Designing a minibinder for a HAD family phosphatase

The target is a HAD family phosphatase from Pseudomonadota.

Target sequence: MHSAAVFDMDGLLLDSERPIRDIWRLVASEFGLVLSDEIYLQWVGRRYADVAEQYGGIFGERRLFDEACGLVRTRVSDFYEAEGFAVKTGAVELLSLLNERGIPCCVASSTRHAEVRHRLERAGLRAYFDAIAGGDEASNGKPHPDLFLLAAERLGVNPRHCLVFEDSEHGAQGALAAGMSAVIVPDLKTPAPDTAALCLAVLESLAHVPAFCEAWFSRQQRTALTIPSPARST

Starting binder sequence: MINYHLEYLERIADGELGYSEEIREDVKAGLEILDGLEIDSEELAVKKYQADHALVQYAIKKHRGDPAADEYWKRFLELVEEIRR

Co-folded model of the target and the binder:
């Protein structure tokens, strides 16, 4: 059973991946490239720096890739300022349930820490989280375990007691590499069957998670009292 | 909702993934047990899903020589007994 929860943000808590993909496809076309879903879906859940290392030559030279990334960042910022990102179905209900059960929660995102905080605040989700681990704070991004290990450290829990909620195969792989359990809630791409089989579950929505919470999370009390007592703060 | 655990177990049983005969026979036995369960509530469906996962973990850990395999086999049997009562 698990005693902590770790959440991806983009594509899991916030419906951000579709606007970002649409902006990327538009920017790529302005540089003369039809950005296929086959290529783009390899980028989902990864830091820009890691994508640039692997795909920096896709426009012919690294300078053009870096220029395209800069345009995408500006246009995503403009879109976000105008529209915001919607909270995904079931996110609030699940976070409320976990908080009521005294389960500590952390965000582990490829997005920079300061931006994660800002997006969670605007969405009204910040108060649900005891900690944030941003992509700028880990040496290696997803699918490496670094970000998830940082999340566990900040929550003060053993990674083996963490349950990770992710929308991406790379994120799920990072969680598994950290010694954590993973649940995939797919957004843009269905997970590879072999990765999915290693996960605790693949669910269509966070709205389905509450039915599993009795089975997946311990009912352990977080109070400092040494005897059975309802005296913990509720 | 796709049951990725059952699909993976069926591939093991069919010999598609290179598991040993011992593991394949255990998986086949486990699949027969799972197929015989009566699931008539959401609570039992959740337990069944957990049993499917435990059998996958048994197979993978047994294949790797990980002693935690025995813990997953015991968990599988416990979940089956909980469903049957």
């Amino acid at each position: 059973m698990h005693s902590a929860a770790v959440f991806d943000m983009d594509g899991l808590l916030l419906d951000s991946e579709r606007p970002i993909r649409d902006i990327w496809r538009l920017v790529a076309s302005e540089f003369g490239l039809v950005l296929s879903d086959e290529i783009y879906l390899q980028w989902v859940g990864r830091r820009y720096a890691d994508v640039a290392e692997q795909y920096g030559g896709i426009f012919g030279e690294r300078r053009l890739f870096d220029e395209a990334c800069g345009l995408v960042r500006t246009r995503v910022s403009d879109f976000y300022e105008a529209e915001g990102f919607a909270v995904k179905t079931g996110a609030v209900e699940l976070l409320s349930l976990l908080n009521e059960r005294g389960i500590p929660c952390c965000v582990a995102s490829s997005t920079r820490h300061a931006e994660v905080r800002h997006r969670l605040e605007r969405a009204g989700l910040r108060a649900y989280f005891d900690a944030i681990a941003g992509g700028d704070e880990a040496s290696n991004g997803k699918p490496h375990p670094d970000l998830f290990l940082l999340a566990a450290e900040r929550l003060g829990v053993n990674p083996r007691h963490c349950l990770v909620f992710e929308d991406s195969e790379h994120g799920a792989q990072g969680a598994l590499a950290a010694g954590m359990s993973a649940v995939i809630v797919p957004d843009l791409k269905t997970p590879a069957p072999d990765t999915a089989a290693l996960c605790l579950a693949v669910l269509e929505s966070l709205a389905h998670v509450p039915a599993f919470c009795e089975a997946w999370f311990s009912r352990q009390q977080r109070t400092a009292l040494t005897i059975p007592s309802p005296a913990r703060s509720t | 909702m796709i049951n990725y655990h059952l699909e993976y177990l069926e591939r093991i049983a069919d010999g598609e993934l290179g598991y040993s005969e011992e593991i394949r026979e255990d998986v086949k036995a486990g699949l027969e047990i799972l197929d015989g369960l009566e699931i008539d509530s959401e609570e039992l469906a959740v337990k069944k899903y957990q049993a499917d996962h435990a059998l996958v973990q048994y197979a993978i850990k047994k294949h790797r020589g990980d002693p935690a395999a025995d813990e997953y086999w015991k968990r599988f049997l416990e979940l089956v007994e909980e469903i049957r009562r």

All structures and binding effects described here are computed predictions, not experimental observations.

1. Does predicted binding go down after V46M? Yes, sharply. V46, on the binder's third helix, rests against the target's A211 and F212, and methionine reaches the same residues. The contacts alone don't explain the loss, though a compact, branched side chain may fit this helical surface better than a long, flexible one. The starting design remains the parent sequence.

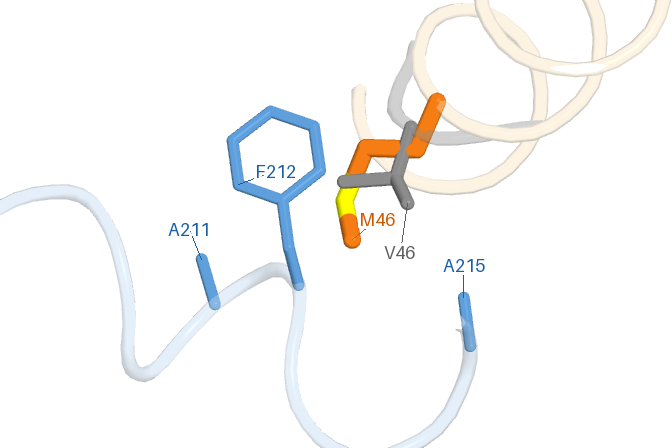
V46M beside the target's A211, F212 and A215, with the old side chain in gray, the new one in orange and target residues in blue. These views use one predicted model apiece and draw its polar contacts as dashes; the description keeps to bonds found in a majority of the models.

2. What is the predicted effect of Y4F/E42R/Q57N on binding? Strongly negative. In the parent sequence, Y4 on the first helix lies against the target's P193, A196 and V202, while on the third helix E42 meets the target's A211 and Q57 grazes its L198. The mutant has no reliable modelled placement on the target, and the blame cannot be divided among the edits.

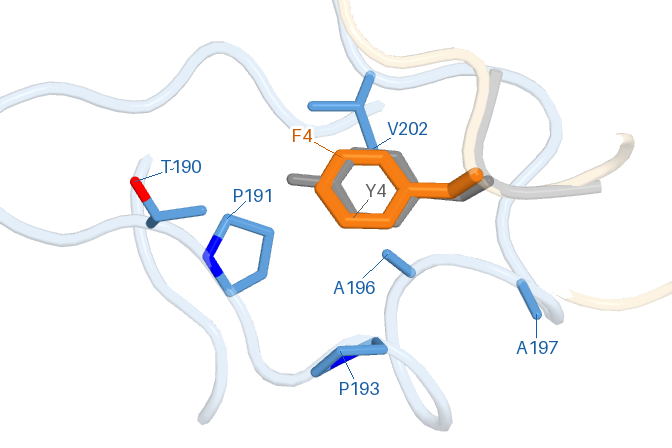
Y4F with the target's T190, P191, P193, A196, A197 and V202.

3. Would R11F/E42R/H53T be expected to make a stronger or weaker binder? Much weaker. R11F removes the first helix's salt bridge to the target's D194, E42R reverses a charge beside the target's A211, and H53T takes away a third-helix ring that lies on the target's L200. Any of these could matter, and the mutant's position is too uncertain to show new contacts.

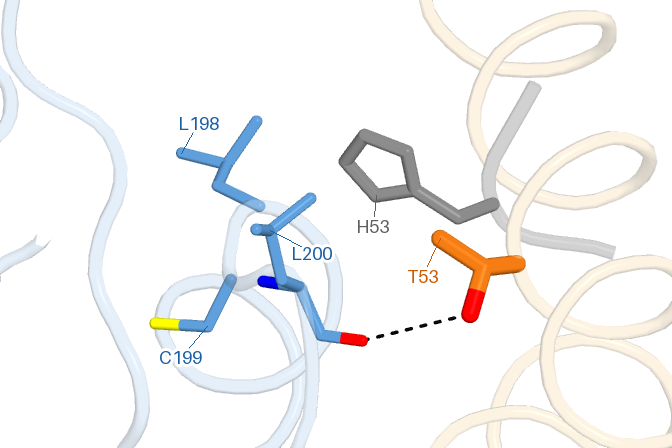
H53T near the target's L198, C199 and L200.

4. With H53Y, does predicted binding fall? No, it rises. Histidine lies against the target's L200, whereas tyrosine covers both C199 and L200, and the binder's M1 gains a contact with the target's V202. The larger ring probably buries more of this nonpolar loop. This mutant becomes the parent sequence.

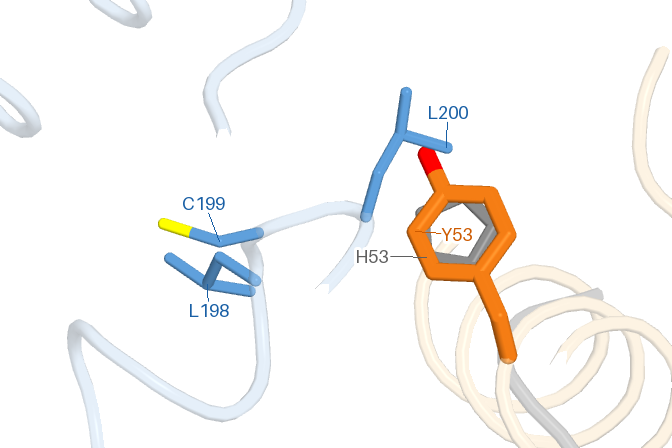
H53Y alongside the target's L198, C199 and L200.

5. How does H5I/Y49I/Y53L affect computed binding? Very negatively. H5, on the first helix, touches the target's A197 and hydrogen-bonds to its C199 backbone. Y49, on the third, rests on the target's A201 and F212 and bonds to its V202 backbone, while Y53 covers the target's C199 and L200. The replacement side chains cannot form hydrogen bonds, which may be why no convincing complex emerges, but no edit is tested alone here.

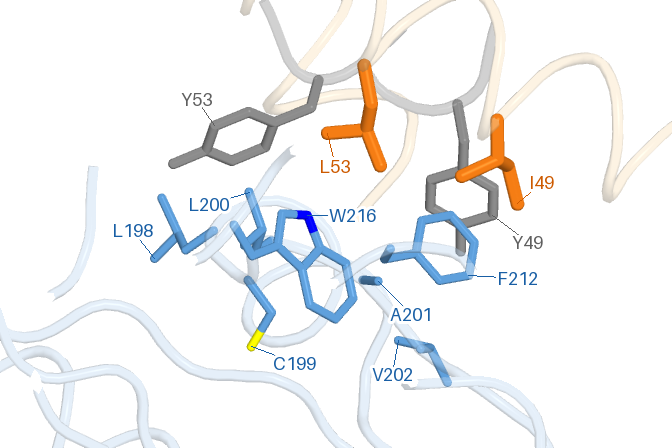
Y49I and Y53L with the target's L198 to V202, F212 and W216.

6. Is the Y49H mutant predicted to be a stronger or weaker binder? Far weaker, with no dependable binding position. Histidine is aromatic and polar, but it may be unable to place a hydrogen-bonding group where tyrosine meets the target's V202 backbone. A ring alone does not seem to satisfy this position.

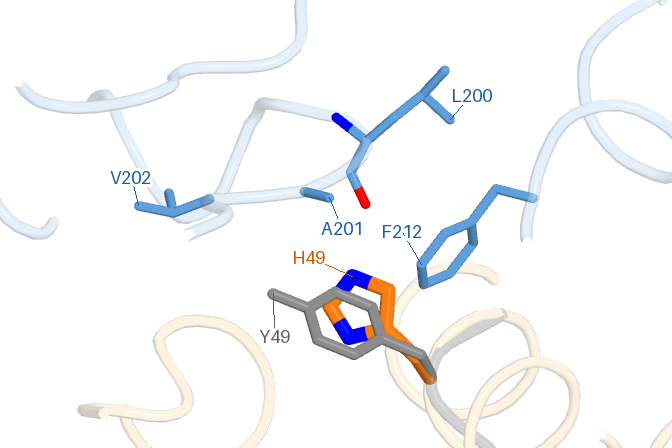
Y49H, laid onto the parent sequence's pose, near the target's L200, A201, V202 and F212.

7. Does L17K/Q50L/L77K lower predicted binding? No, it raises it. In a binder loop, L17 has no lasting target contact, but K17 forms a salt bridge with the target's D194. On the third helix, Q50 only brushes the target's A215, while L50 settles against both A215 and W216. Position 77, on the fourth helix, has no stable contact either way. Charge pairing and nonpolar burial are both plausible causes, though neither is isolated. All three edits enter the parent sequence.

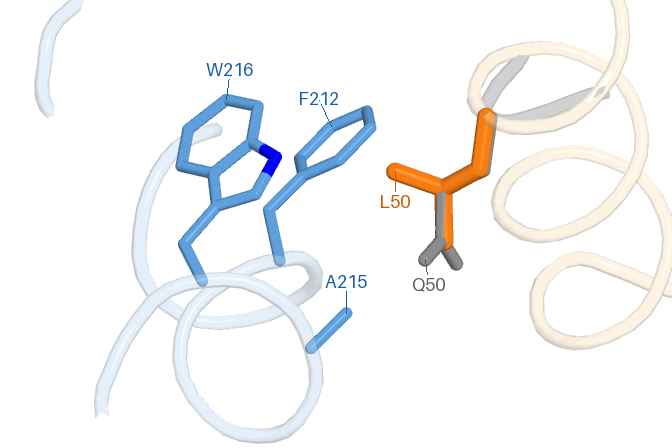
Q50L beside the target's F212, A215 and W216.

8. What is the predicted effect of A68E on binding? Neutral. Neither alanine nor glutamate at this fourth-helix position keeps in touch with the target, so the added charge presumably has little to act on. The edit is not carried forward.

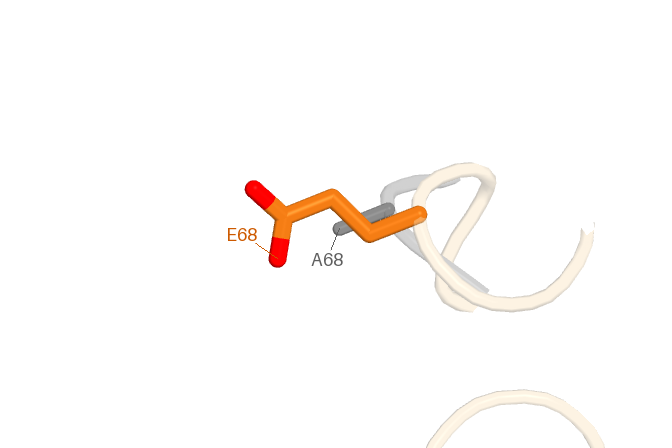
A68E, with no target residue close enough to be drawn.

9. Would Y49Q give a stronger or weaker binder in the model? Neither; it is comparable to before. Glutamine gives up tyrosine's contact with the target's A201 and its bond to the V202 backbone. It still touches the target's F212, however, and hydrogen-bonds to the L200 backbone and to W216. Its flexible amide apparently finds substitute partners in a way that histidine's rigid ring may not. The parent sequence keeps Y49.

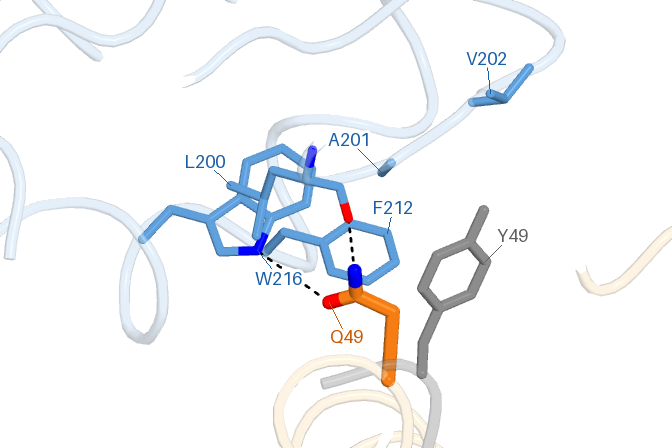
Y49Q among the target's L200, A201, V202, F212 and W216.

10. Is binding expected to drop after Y8N? Yes, it drops. Y8, on the first helix, leans on the target's A197. Asparagine keeps that contact, touches the target's P193 and bonds to its backbone. The binder's M1 and H5 gain hydrogen bonds too, but its Y4 shifts from the target's P193 to P191, and its L50 loses the target's W216. The new polar contacts may not repay the disturbed packing, and Y8 stays.

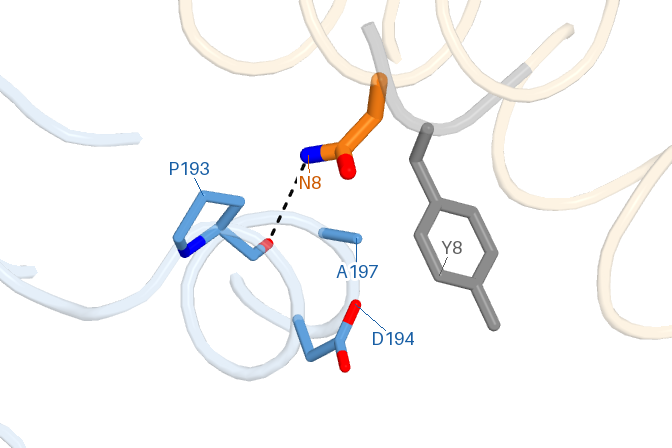
Y8N near the target's P193, D194 and A197.

11. What does H5Y do to computed binding? It harms it greatly. Tyrosine keeps histidine's contact with the target's A197 and its bond to the C199 backbone, and adds bonds to the L200 and A201 backbone. Meanwhile, the binder's L50 loses the target's W216. The bulkier ring may nudge the binder out of place, so extra hydrogen bonds need not mean a better fit.

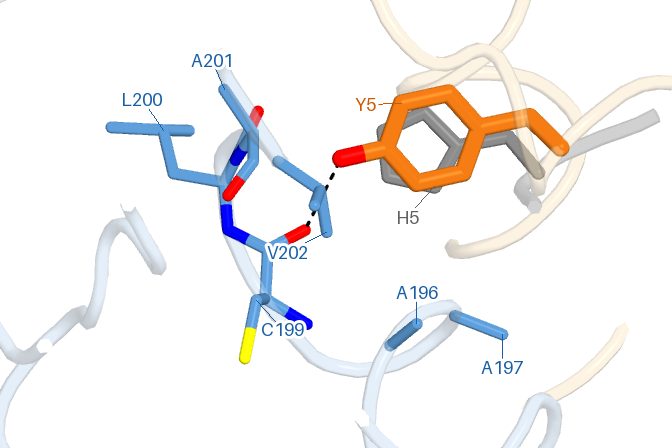
H5Y beside the target's A196, A197 and C199 to V202.

12. Would you expect a stronger or weaker binder from Y4L/E7D/K17L? The prediction is much weaker. L4 keeps the target's A196 and V202 but loses P193, D7 lacks E7's faint touch on that same proline, and L17 gives up the salt bridge to the target's D194. The binder's V56 gains the target's A197, but its M1 and L50 lose the target's E204 and W216, respectively. These losses may add up, although their separate costs are unknown.

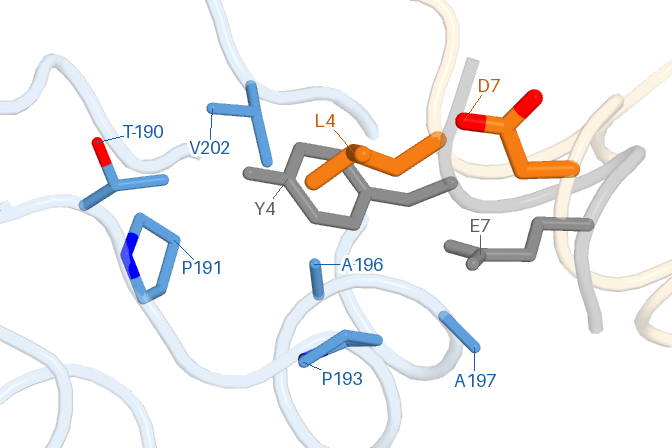
Y4L and E7D with the target's T190, P191, P193, A196, A197 and V202.

13. Does modelled binding go down with E42F? Yes, steeply. E42 only skims the target's A211 in the current parent sequence. Phenylalanine sits more fully against it, while the binder's M1 loses the target's E204. These small changes don't account for so large a drop, though a lone alanine offers a big nonpolar ring little cover.

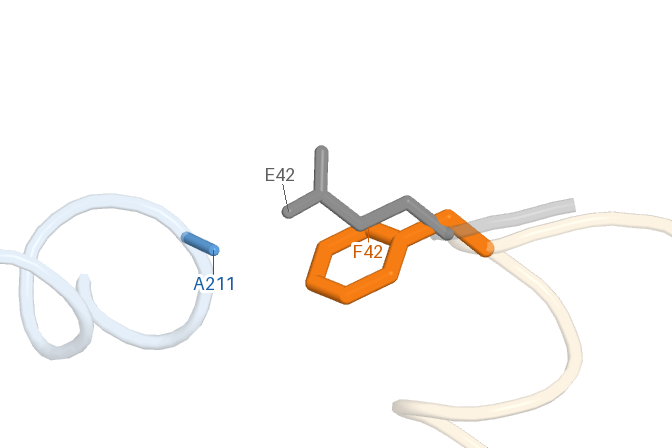
E42F next to the target's A211.

14. What is the expected effect of R11E on binding? Strongly negative. Arginine forms a salt bridge with the target's D194, whereas glutamate puts a negative charge close to that aspartate. Attraction turning into repulsion is the likely cause, and because this edit stands alone, the effect can be traced to position 11.

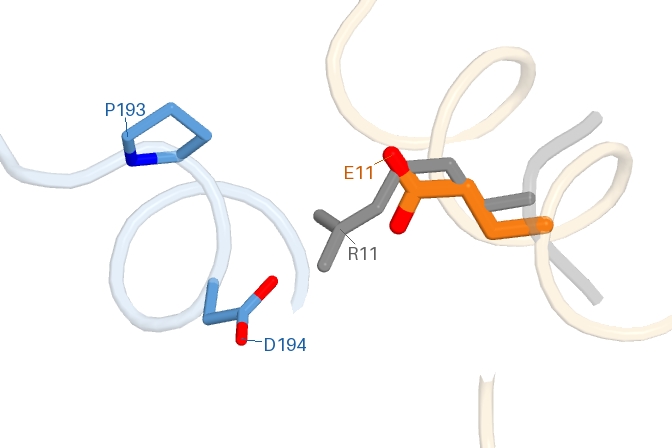
R11E near the target's P193 and D194.

15. Does E7G/L50F/I60R make a stronger or weaker predicted binder? A far weaker one. G7 loses the light touch on the target's P193, and glycine tends to loosen a helix. R60 meets the target's L198 as I60 does, but brings a charge to a nonpolar partner. F50 keeps the target's W216 and trades A215 for L200 and F212, while the binder's neighboring Y49 loses both F212 and its bond to the target's V202 backbone. The binder's M1, Y4 and Y8 pick up other contacts, and M1 loses the target's E204. Crowding by the new ring is one possible cause, but the edits cannot be separated.

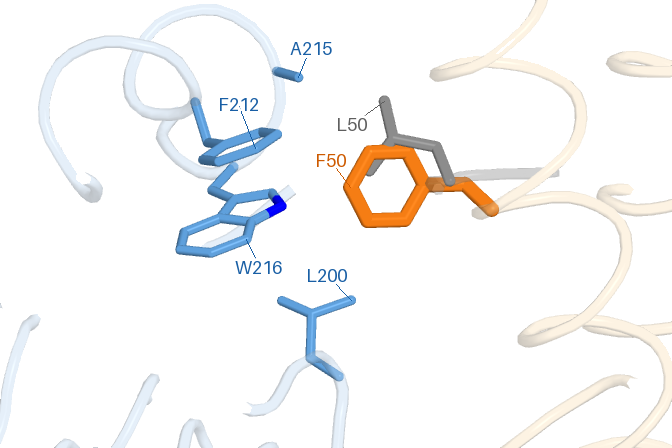
L50F among the target's L200, F212, A215 and W216.

The best design overall is the mutant from trial 7, carrying L17K/Q50L/H53Y/L77K. It is predicted to bind far better than the starting design, and its interface is modelled with confidence.

Final binder sequence: MINYHLEYLERIADGEKGYSEEIREDVKAGLEILDGLEIDSEELAVKKYLADYALVQYAIKKHRGDPAADEYWKRFKELVEEIRR

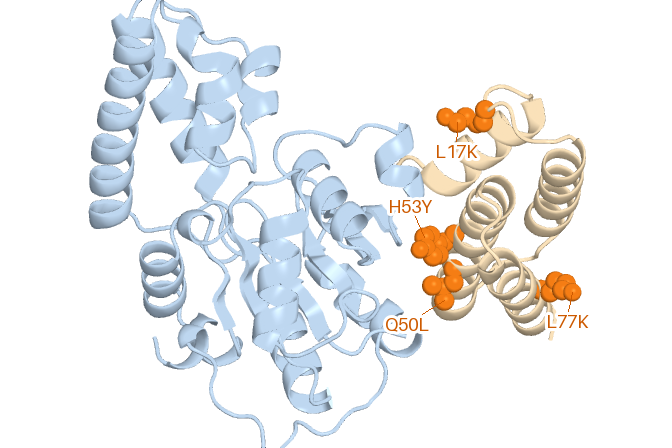
The final complex, with the target in pale blue, the binder in pale orange and the side chains changed by L17K/Q50L/H53Y/L77K as orange spheres.

For this target, the predictions favor a binder that covers the largely nonpolar surface from P193 to W216 and sets positive charge beside D194. On the binder's first helix, that means a ring at Y4 over the target's P193, A196 and V202, histidine at position 5 bonding to the target's C199 backbone, and Y8 against the target's A197. The binder's R11 and K17 both pair with the target's D194, with the clearer evidence for R11.

On the third helix, the predictions favor compact V46 against the target's A211 and F212, and tyrosine at position 53 over the target's C199 and L200. Position 49 accepts tyrosine or glutamine, each touching the target's F212 and bonding to its backbone. Leucine at position 50, on the target's A215 and W216, and isoleucine at position 60, on its L198, complete the nonpolar face, though neither is tested alone.

The predictions argue against negative charge at binder position 11, asparagine at 8, histidine at 49, and the bulkier replacements tried at 5, 42 and 46. Added contacts deserve caution when they displace existing ones, since several mutants predicted to bind less well lose the packing between the binder's L50 and the target's W216.